# Swapping side chains on a minibinder for a phage head-tail adaptor

The target is the phage head-tail adaptor from *Rhodococcus rhodnii*.

Target sequence: MTSWFEREVEATLHRRVVGEQRDDRGRAVTSFVDERIRVWAYYLAEIAVDLGGHVGRVRFDGTIYPATSTGVRVRDEITVPQGRFRVEHITDWDNNPLWRPGLADAKLRKVDG

Starting binder sequence: SNEEKREEMKEIIEEIRSLLKELAKEMPDSKQIREGKERMKRFKAQVKDLPDEDLDYYKKQLKLIREFLAEFLDTVRAQRREERRQ

Co-folded model of the target and the binder:
């Protein structure tokens, strides 16, 4: 019997930061600042998600549920024991007028193919 | 009809409550789950009083919550299964 509830999993958030410097094409140089975070759940499996509108179905390599307060954004990266993944899509479930669970739904794609 | 819409909304609310009950088995001390249960109970009692013109909107919001909870529960169960294998 597990004596403690393990509802959160540790991961590393690689928060994307846009710097003041520009590359030779005038684009801002970006880097990552690492932060240890806890997430409610994640599962890595090929999934196809209907994003609606004209986008259609898009394939991803997994789903992770960080707290909304963590502020995960598209193009951030997250490392879990199985590897490093880029956040490709976020569904904001915390804007529903009936209930705001405090969770984000982030769709992941493996960084190294 | 609007009465059919209200009955459908109550059914969706009960599906949401069932999903929250299942999530509570995985996360028995979650404040978010307890808050969700209370909000759904309260909202179910209010369905009869919603303006007719708002029914489609609130039904859509309920369907989004149901979709979220079903996906989240699947993820939690898959993660728990993977943890037991390791």

Every structure and outcome here is a computed prediction, unverified by experiment.

## 1. Asp29→Gly + Tyr58→Trp + Ala78→Lys

In the starting binder, Asp29 sits in a loop with no steady target contact. On helix 3, Tyr58 rests against the target's Leu98, and Ala78 against its Tyr43.

Modeled together, these swaps appear to enhance binding, and this variant becomes the template for further swaps. Trp58 covers the target's Pro97 as well as Leu98, Lys78 stays on Tyr43, and Gly29 grazes Trp4. The larger ring's extra nonpolar coverage may help, though no swap is tested alone.

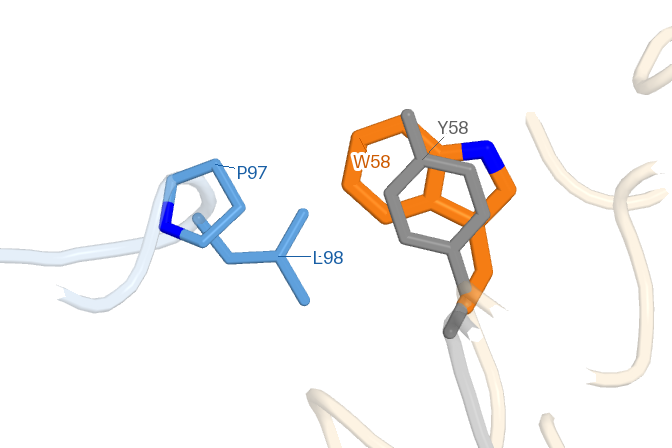
Tyr58→Trp beside the target's Pro97 and Leu98, with the old side chain gray, the new one orange and target residues blue. Dashes in these pictures mark polar contacts in a single prediction; the text counts only contacts that most of the models share.

## 2. Phe43→Ile + Tyr57→Ile + Thr75→Lys

The binder's Phe43, on helix 2, touches the target's Leu98. On helix 3, Tyr57 brushes the target's Pro97 and Thr75 lies against its Tyr42 and Tyr65.

The predicted effect is a probable impairment, so the template stays. Ile43 keeps Leu98, Ile57 loses contact, and Lys75 trades Tyr42 for Tyr43. The binder's Trp58 and Ile65 also let go of Pro97 and Leu98, respectively. That thinner packing may outweigh a new salt bridge from binder Glu71 to target Lys107.

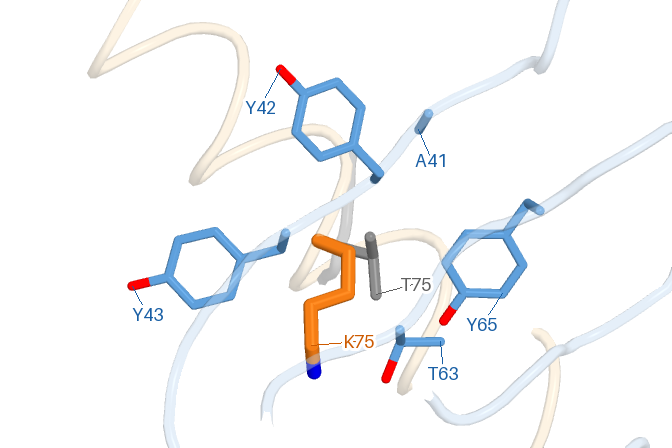
Thr75→Lys among the target's Tyr42, Tyr43 and Tyr65.

## 3. Arg39→Ser + Leu64→Gln + Arg80→Ala

Arg39, on helix 2, leans on the target's Trp99, and Leu64, on helix 3, on its Trp93. Arg80 has no lasting contact.

After these swaps, the binder is predicted to bind tighter, and all three are kept. Ser39 hydrogen-bonds to the target's Leu98 backbone, Gln64 only skims Trp93 and Asn96, and Ala80 stays clear. Binder Met40 now reaches Leu98, while Phe68 touches Trp99 and Gln32 makes a backbone hydrogen bond with it. Removing the long Arg39 may let this target loop settle closer.

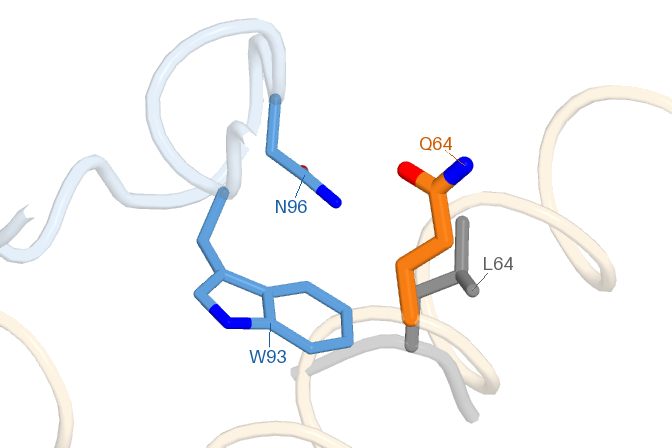
Leu64→Gln near the target's Trp93 and Asn96.

## 4. Glu26→Asp + Gln79→Val

Glu26, on helix 1, has no steady partner. Gln79, on helix 3, touches the target's Ala41 and hydrogen-bonds to the backbone of its Tyr42.

The binder now binds far less readily in the prediction, and neither swap is kept. Asp26 remains unengaged, and Val79 merely grazes Tyr42. Valine is short and its side chain cannot hydrogen-bond, so losing the link to the target's strand is a likely cause.

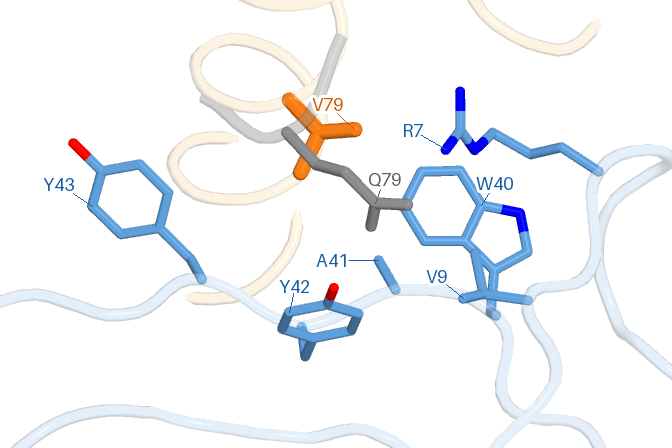
Gln79→Val by the target's Ala41 and Tyr42.

## 5. Gln32→Met + Glu71→Gly

Gln32, on helix 2, touches the target's Trp4 and has its backbone hydrogen bond with Trp99. Glu71, on helix 3, sits near the target's Asp105, another negative charge.

This pair appears to enhance binding in the model and joins the template. Met32 keeps the hydrogen bond and nestles among the target's Trp40, Trp99 and Pro101, nonpolar surroundings that suit methionine. Gly71 removes the like-charge pairing, and both it and binder Phe72 gain backbone hydrogen bonds to the target's Tyr65. Either swap could be responsible.

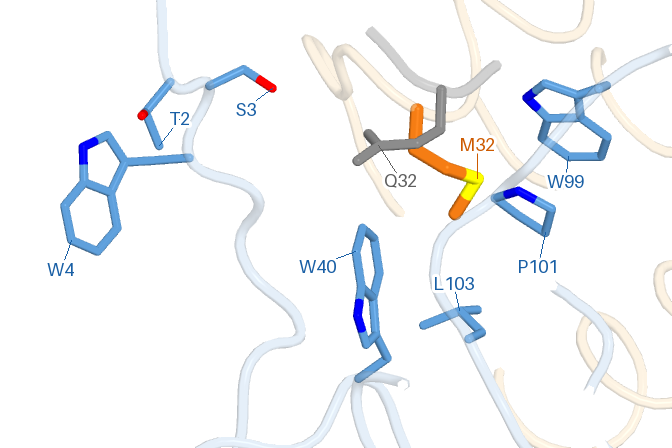
Gln32→Met among the target's Trp4, Trp40, Trp99 and Pro101.

## 6. Met32→Gln + Ser39→Arg + Gln64→Asp

Met32 lies among the target's Trp40, Trp99 and Pro101, Ser39 bonds to its Leu98 backbone, and Gln64 skims its Trp93 and Asn96.

The prediction is a large impairment, and the template stands. Gln32 loses both of those tryptophans and the backbone hydrogen bond. Arg39 keeps the Leu98 bond and touches Trp99, but binder Met40 and Ile65 lose their hold on Leu98 and Trp99, respectively. Asp64 just brushes Asn96. Poorer packing around Trp99 may explain the drop.

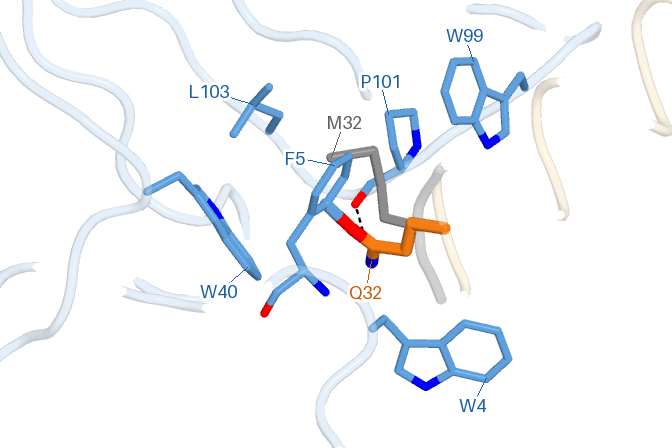
Met32→Gln near the target's Trp4, Trp40, Trp99 and Pro101.

## 7. Phe43→Thr + Glu67→Lys

Phe43 touches the target's Leu98, and Glu67, on helix 3, lies along its Trp93.

After these swaps, the binder is expected to bind about as before, so the template is unchanged. Both new residues keep the same partners. Position 43 apparently needs no ring, and position 67 may touch Trp93 through the carbon stem that glutamate and lysine share.

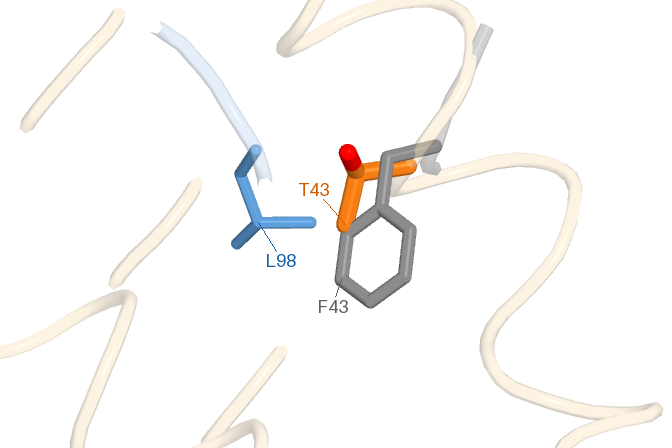
Phe43→Thr beside the target's Leu98.

## 8. Glu26→Gln + Leu62→Met

Glu26 now lightly touches the target's Arg7, while Leu62, on helix 3, presses against its Leu98.

The modeled binder engages the target less readily, and the pair is dropped. Gln26 loses Arg7, perhaps for lack of a negative charge. Met62 keeps Leu98, but binder Met40 loses it, and Met32 loses its bond to the target's Trp99. Methionine may support this cluster less well than branched leucine.

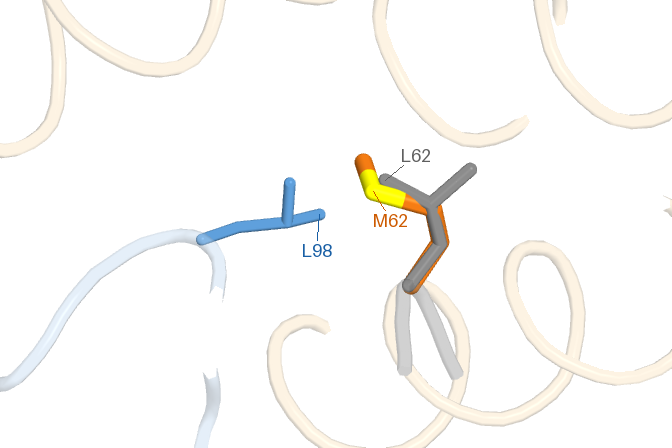
Leu62→Met beside the target's Leu98.

## 9. Gly29→Tyr + Thr75→Ile + Lys78→Ile

Gly29 grazes the target's Ser3 and Trp4. Thr75 meets its Ala41, Tyr42 and Tyr65, and Lys78 its Tyr43.

In the model, this trio appears to impair binding severely, and it is set aside. Tyr29 reaches the target's Phe5, Ile75 adds Tyr43 and Thr63, and Ile78 keeps Tyr43. Despite that wider contact, binder Gly71 loses its hydrogen bond to Tyr65. The added bulk may shift helix 3, or the loop may need glycine's flexibility.

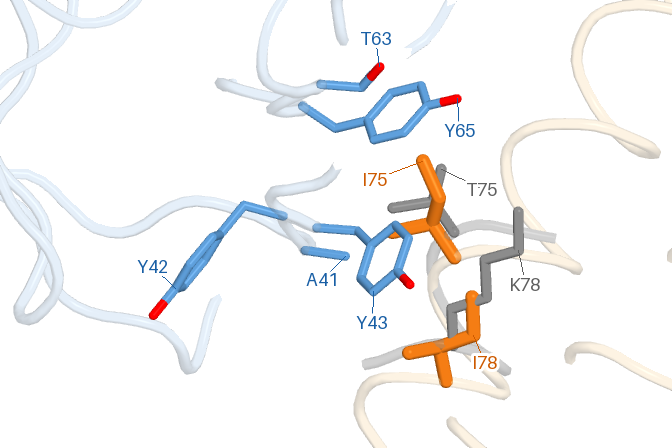
Thr75→Ile + Lys78→Ile by the target's Ala41, Tyr42, Tyr43, Thr63 and Tyr65.

## 10. Lys31→Glu + Trp58→Tyr + Gln61→Asn

Lys31, on helix 2, has no steady contact. Trp58 spans the target's Pro97 and Leu98, while Gln61 touches Pro97 and makes a backbone hydrogen bond with Asn96.

The computed verdict is a probable impairment, leaving the template in place. Glu31 stays clear, and Tyr58 gives up Pro97. Asn61 keeps its bond and gains packing, but binder Met32 and Ser39 lose their hydrogen bonds to the same target loop, which may matter more.

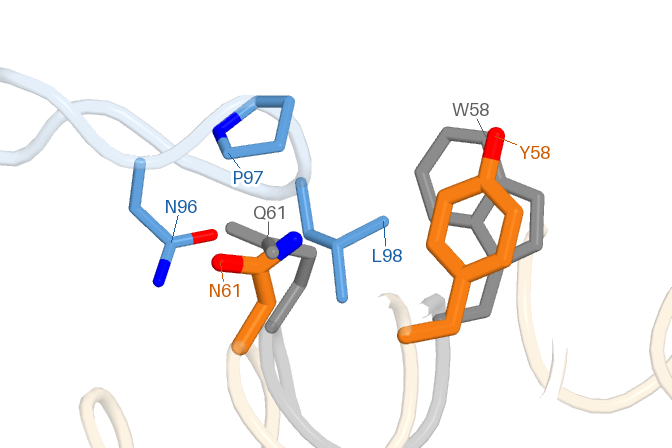
Gln61→Asn + Trp58→Tyr along the target's Asn96, Pro97 and Leu98.

## 11. Gly29→Leu + Phe68→Ile

Gly29 brushes the target's Ser3 and Trp4. Phe68, on helix 3, is surrounded by its Tyr65, Trp93, Trp99, Pro101 and Leu103.

After these swaps, the binder is predicted to bind much more loosely, and neither is kept. Leu29 skims the target's Ser3 and Glu6, while Ile68 retains only Trp93. Isoleucine probably cannot span this largely aromatic pocket as a flat ring does.

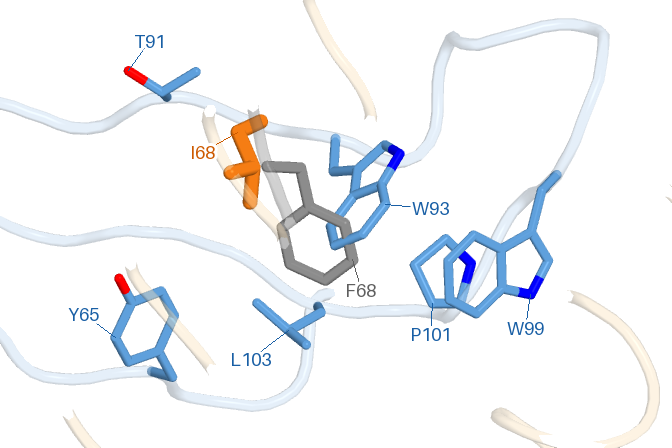
Phe68→Ile amid the target's Tyr65, Trp93, Trp99, Pro101 and Leu103.

## 12. Leu20→Ile + Tyr57→Phe + Leu69→Met

Leu20, on helix 1, and Leu69, on helix 3, both touch the target's Trp99. Tyr57 grazes its Pro97.

The binder is now predicted to bind less readily, so the template holds. Phe57 sits more firmly on Pro97 and Met69 keeps Trp99, but Ile20 loses contact. Isoleucine branches closer to the backbone than leucine, which may leave it short of the ring.

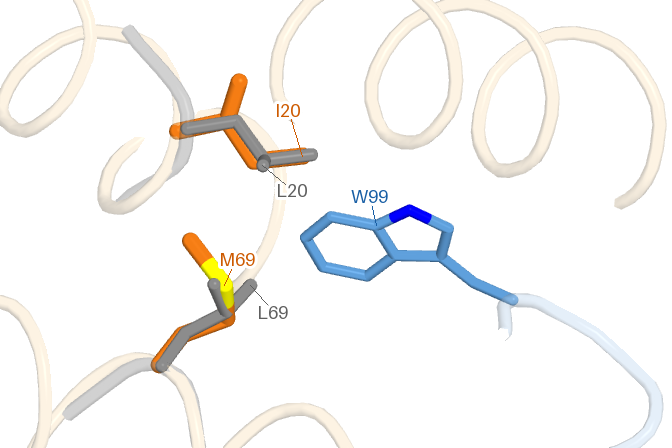
Leu69→Met + Leu20→Ile around the target's Trp99.

## 13. Glu26→Asp + Tyr57→Phe + Leu62→Phe

Glu26 and Tyr57 lightly touch the target's Arg7 and Pro97, respectively, and Leu62 rests on its Leu98.

Modeling suggests these swaps sharply impair binding, and they are discarded. The new residues keep their partners, Asp26 also grazes the target's Trp4, and binder Met40 loses Leu98. Phe62 might crowd its neighbors, but the contacts do not explain so large a drop.

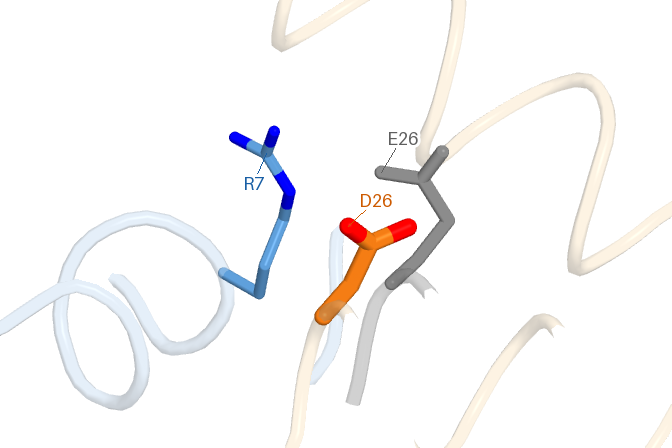
Glu26→Asp near the target's Arg7.

## 14. Phe43→Ala + Phe68→Trp + Phe72→Leu

Phe43 touches the target's Leu98, and Phe68 fills the pocket between its Tyr65, Trp93 and Trp99. Phe72, one helical turn along, contacts its Trp40, Tyr65 and Leu103.

The predicted result is a major impairment, so the template stays. Ala43 loses contact, Trp68 shifts toward the target's Thr91, Trp93 and Asn96, and Leu72 gives up Trp40 and Leu103. Binder Met32 and Ser39 also lose their hydrogen bonds. Tryptophan may be too large for the pocket, and leucine too small to replace the neighboring ring.

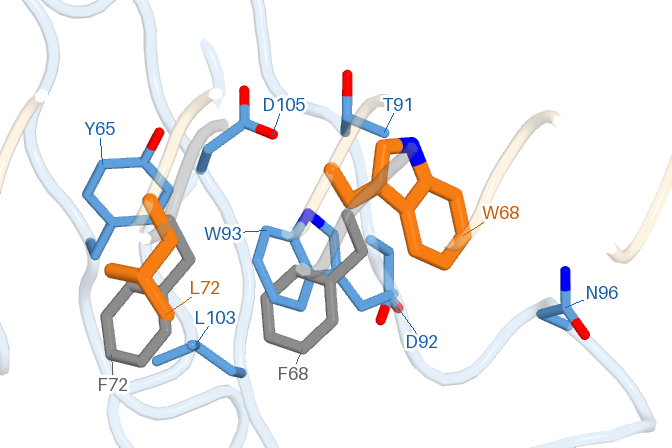
Phe68→Trp + Phe72→Leu near the target's Tyr65, Thr91, Trp93, Asn96 and Leu103.

## 15. Phe68→Leu + Phe72→Tyr + Lys78→Gln

Phe68 and Phe72 share the target's Tyr65 and Leu103, with Phe68 also reaching Trp93, Trp99 and Pro101. Lys78 lies on the target's Tyr43.

After these swaps, the modeled binder likely binds far more loosely, and none carries forward. Tyr72 and Gln78 preserve the old contacts, but Leu68 leaves most of the pocket, touching the target's Thr91, Trp93 and Asp105. Position 68 is again the main suspect, though tyrosine's added hydroxyl could contribute.

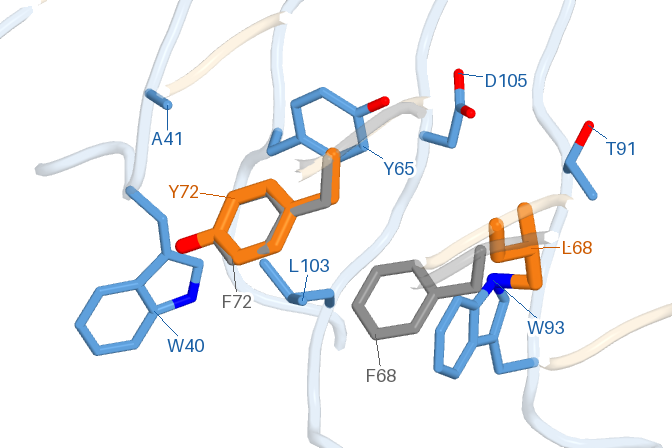
Phe68→Leu + Phe72→Tyr among the target's Trp40, Tyr65, Trp93, Leu103 and Asp105.

## 16. Ala80→Met + Glu82→Gln

Near the end of helix 3, Ala80 has no steady contact and Glu82 brushes the target's Tyr43.

The binder is expected to bind about as readily as before, and the template is retained. Met80 stays unengaged, while Gln82 settles against Tyr43. These positions probably lie too far toward the rim to matter much.

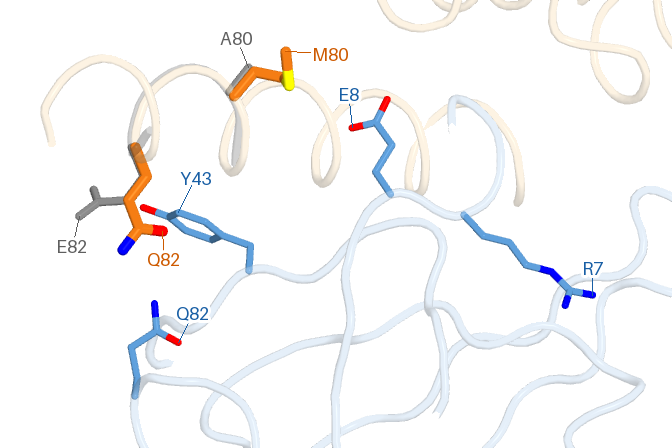
Glu82→Gln + Ala80→Met near the target's Arg7, Glu8 and Tyr43.

## 17. Lys31→Gly + Glu35→Val + Leu69→Ile

Lys31 has no steady partner. Glu35, on helix 2, grazes the target's Trp99, and Leu69 rests against it.

In the model, this combination appears to leave binding essentially unaffected, and it is not adopted. Gly31 skims the target's Glu6, while Val35 and Ile69 preserve the Trp99 contacts. Isoleucine seems an adequate nonpolar stand-in at position 69.

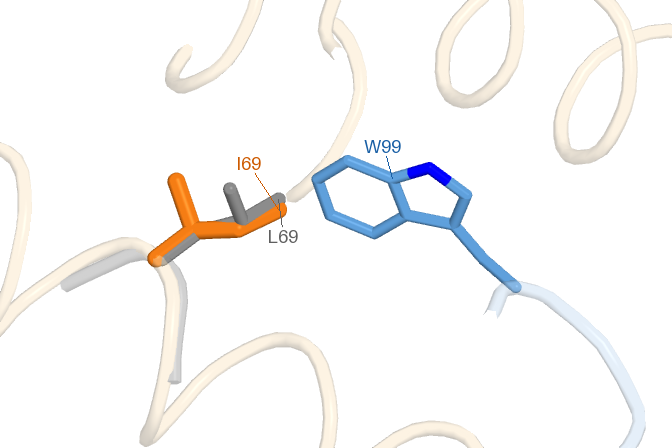
Leu69→Ile beside the target's Trp99.

## 18. Lys31→Val + Val76→Ala

Lys31 makes no lasting contact, and Val76, on helix 3, just reaches the target's Ala41.

The prediction is a probable impairment, so both swaps are dropped. Val31 stays clear and Ala76 still grazes Ala41, so the contacts offer no explanation. The cost may lie in the binder's own packing.

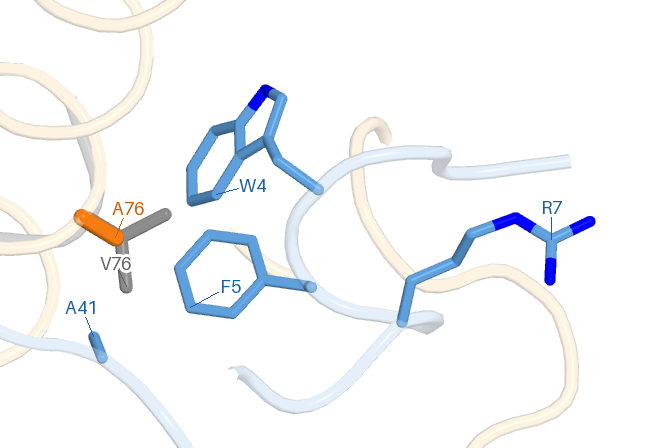
Val76→Ala near the target's Phe5, Arg7 and Ala41.

## The best design

Variant 5 is the best overall, ranking far above the start with a confidently predicted interface. It carries Asp29→Gly + Gln32→Met + Arg39→Ser + Tyr58→Trp + Leu64→Gln + Glu71→Gly + Ala78→Lys + Arg80→Ala.

Final binder sequence: SNEEKREEMKEIIEEIRSLLKELAKEMPGSKMIREGKESMKRFKAQVKDLPDEDLDYWKKQLKQIREFLAGFLDTVRKQAREERRQ

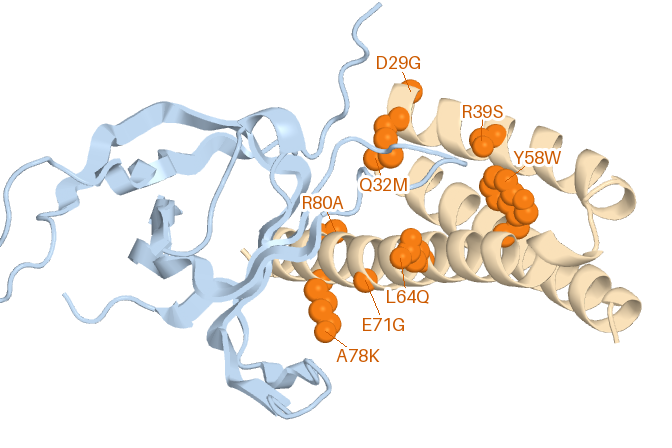
The whole final complex, with the target pale blue, the binder pale orange and side chains that differ from the start as orange spheres.

## What this target wants

Because the swaps came in groups, these preferences are inferences. The predictions favor phenylalanines at binder positions 68 and 72, against the patch formed by the target's Trp40, Tyr65, Trp93, Trp99, Pro101 and Leu103. Every variant replacing Phe68 fares far worse, whether with a smaller or a larger side chain.

Around the target's loop from Asn96 to Pro101, they favor nonpolar cover from the binder's Leu20, Met32, Met40, Trp58, Leu62, Ile65 and Leu69, with hydrogen bonds from Met32, Ser39 and Gln61. Along the target's strands, they favor a compact Thr75, a Gln79 that reaches the Tyr42 backbone, and Gly71, which bonds to Tyr65 and puts no negative charge near Asp105.

The binder appears to tolerate threonine at 43, lysine at 67, isoleucine at 69 and some change at the rim. The predictions argue against bulk at 29 or 75, replacing Glu26, Tyr57 or Leu62, and gaining surface contact at the expense of those hydrogen bonds.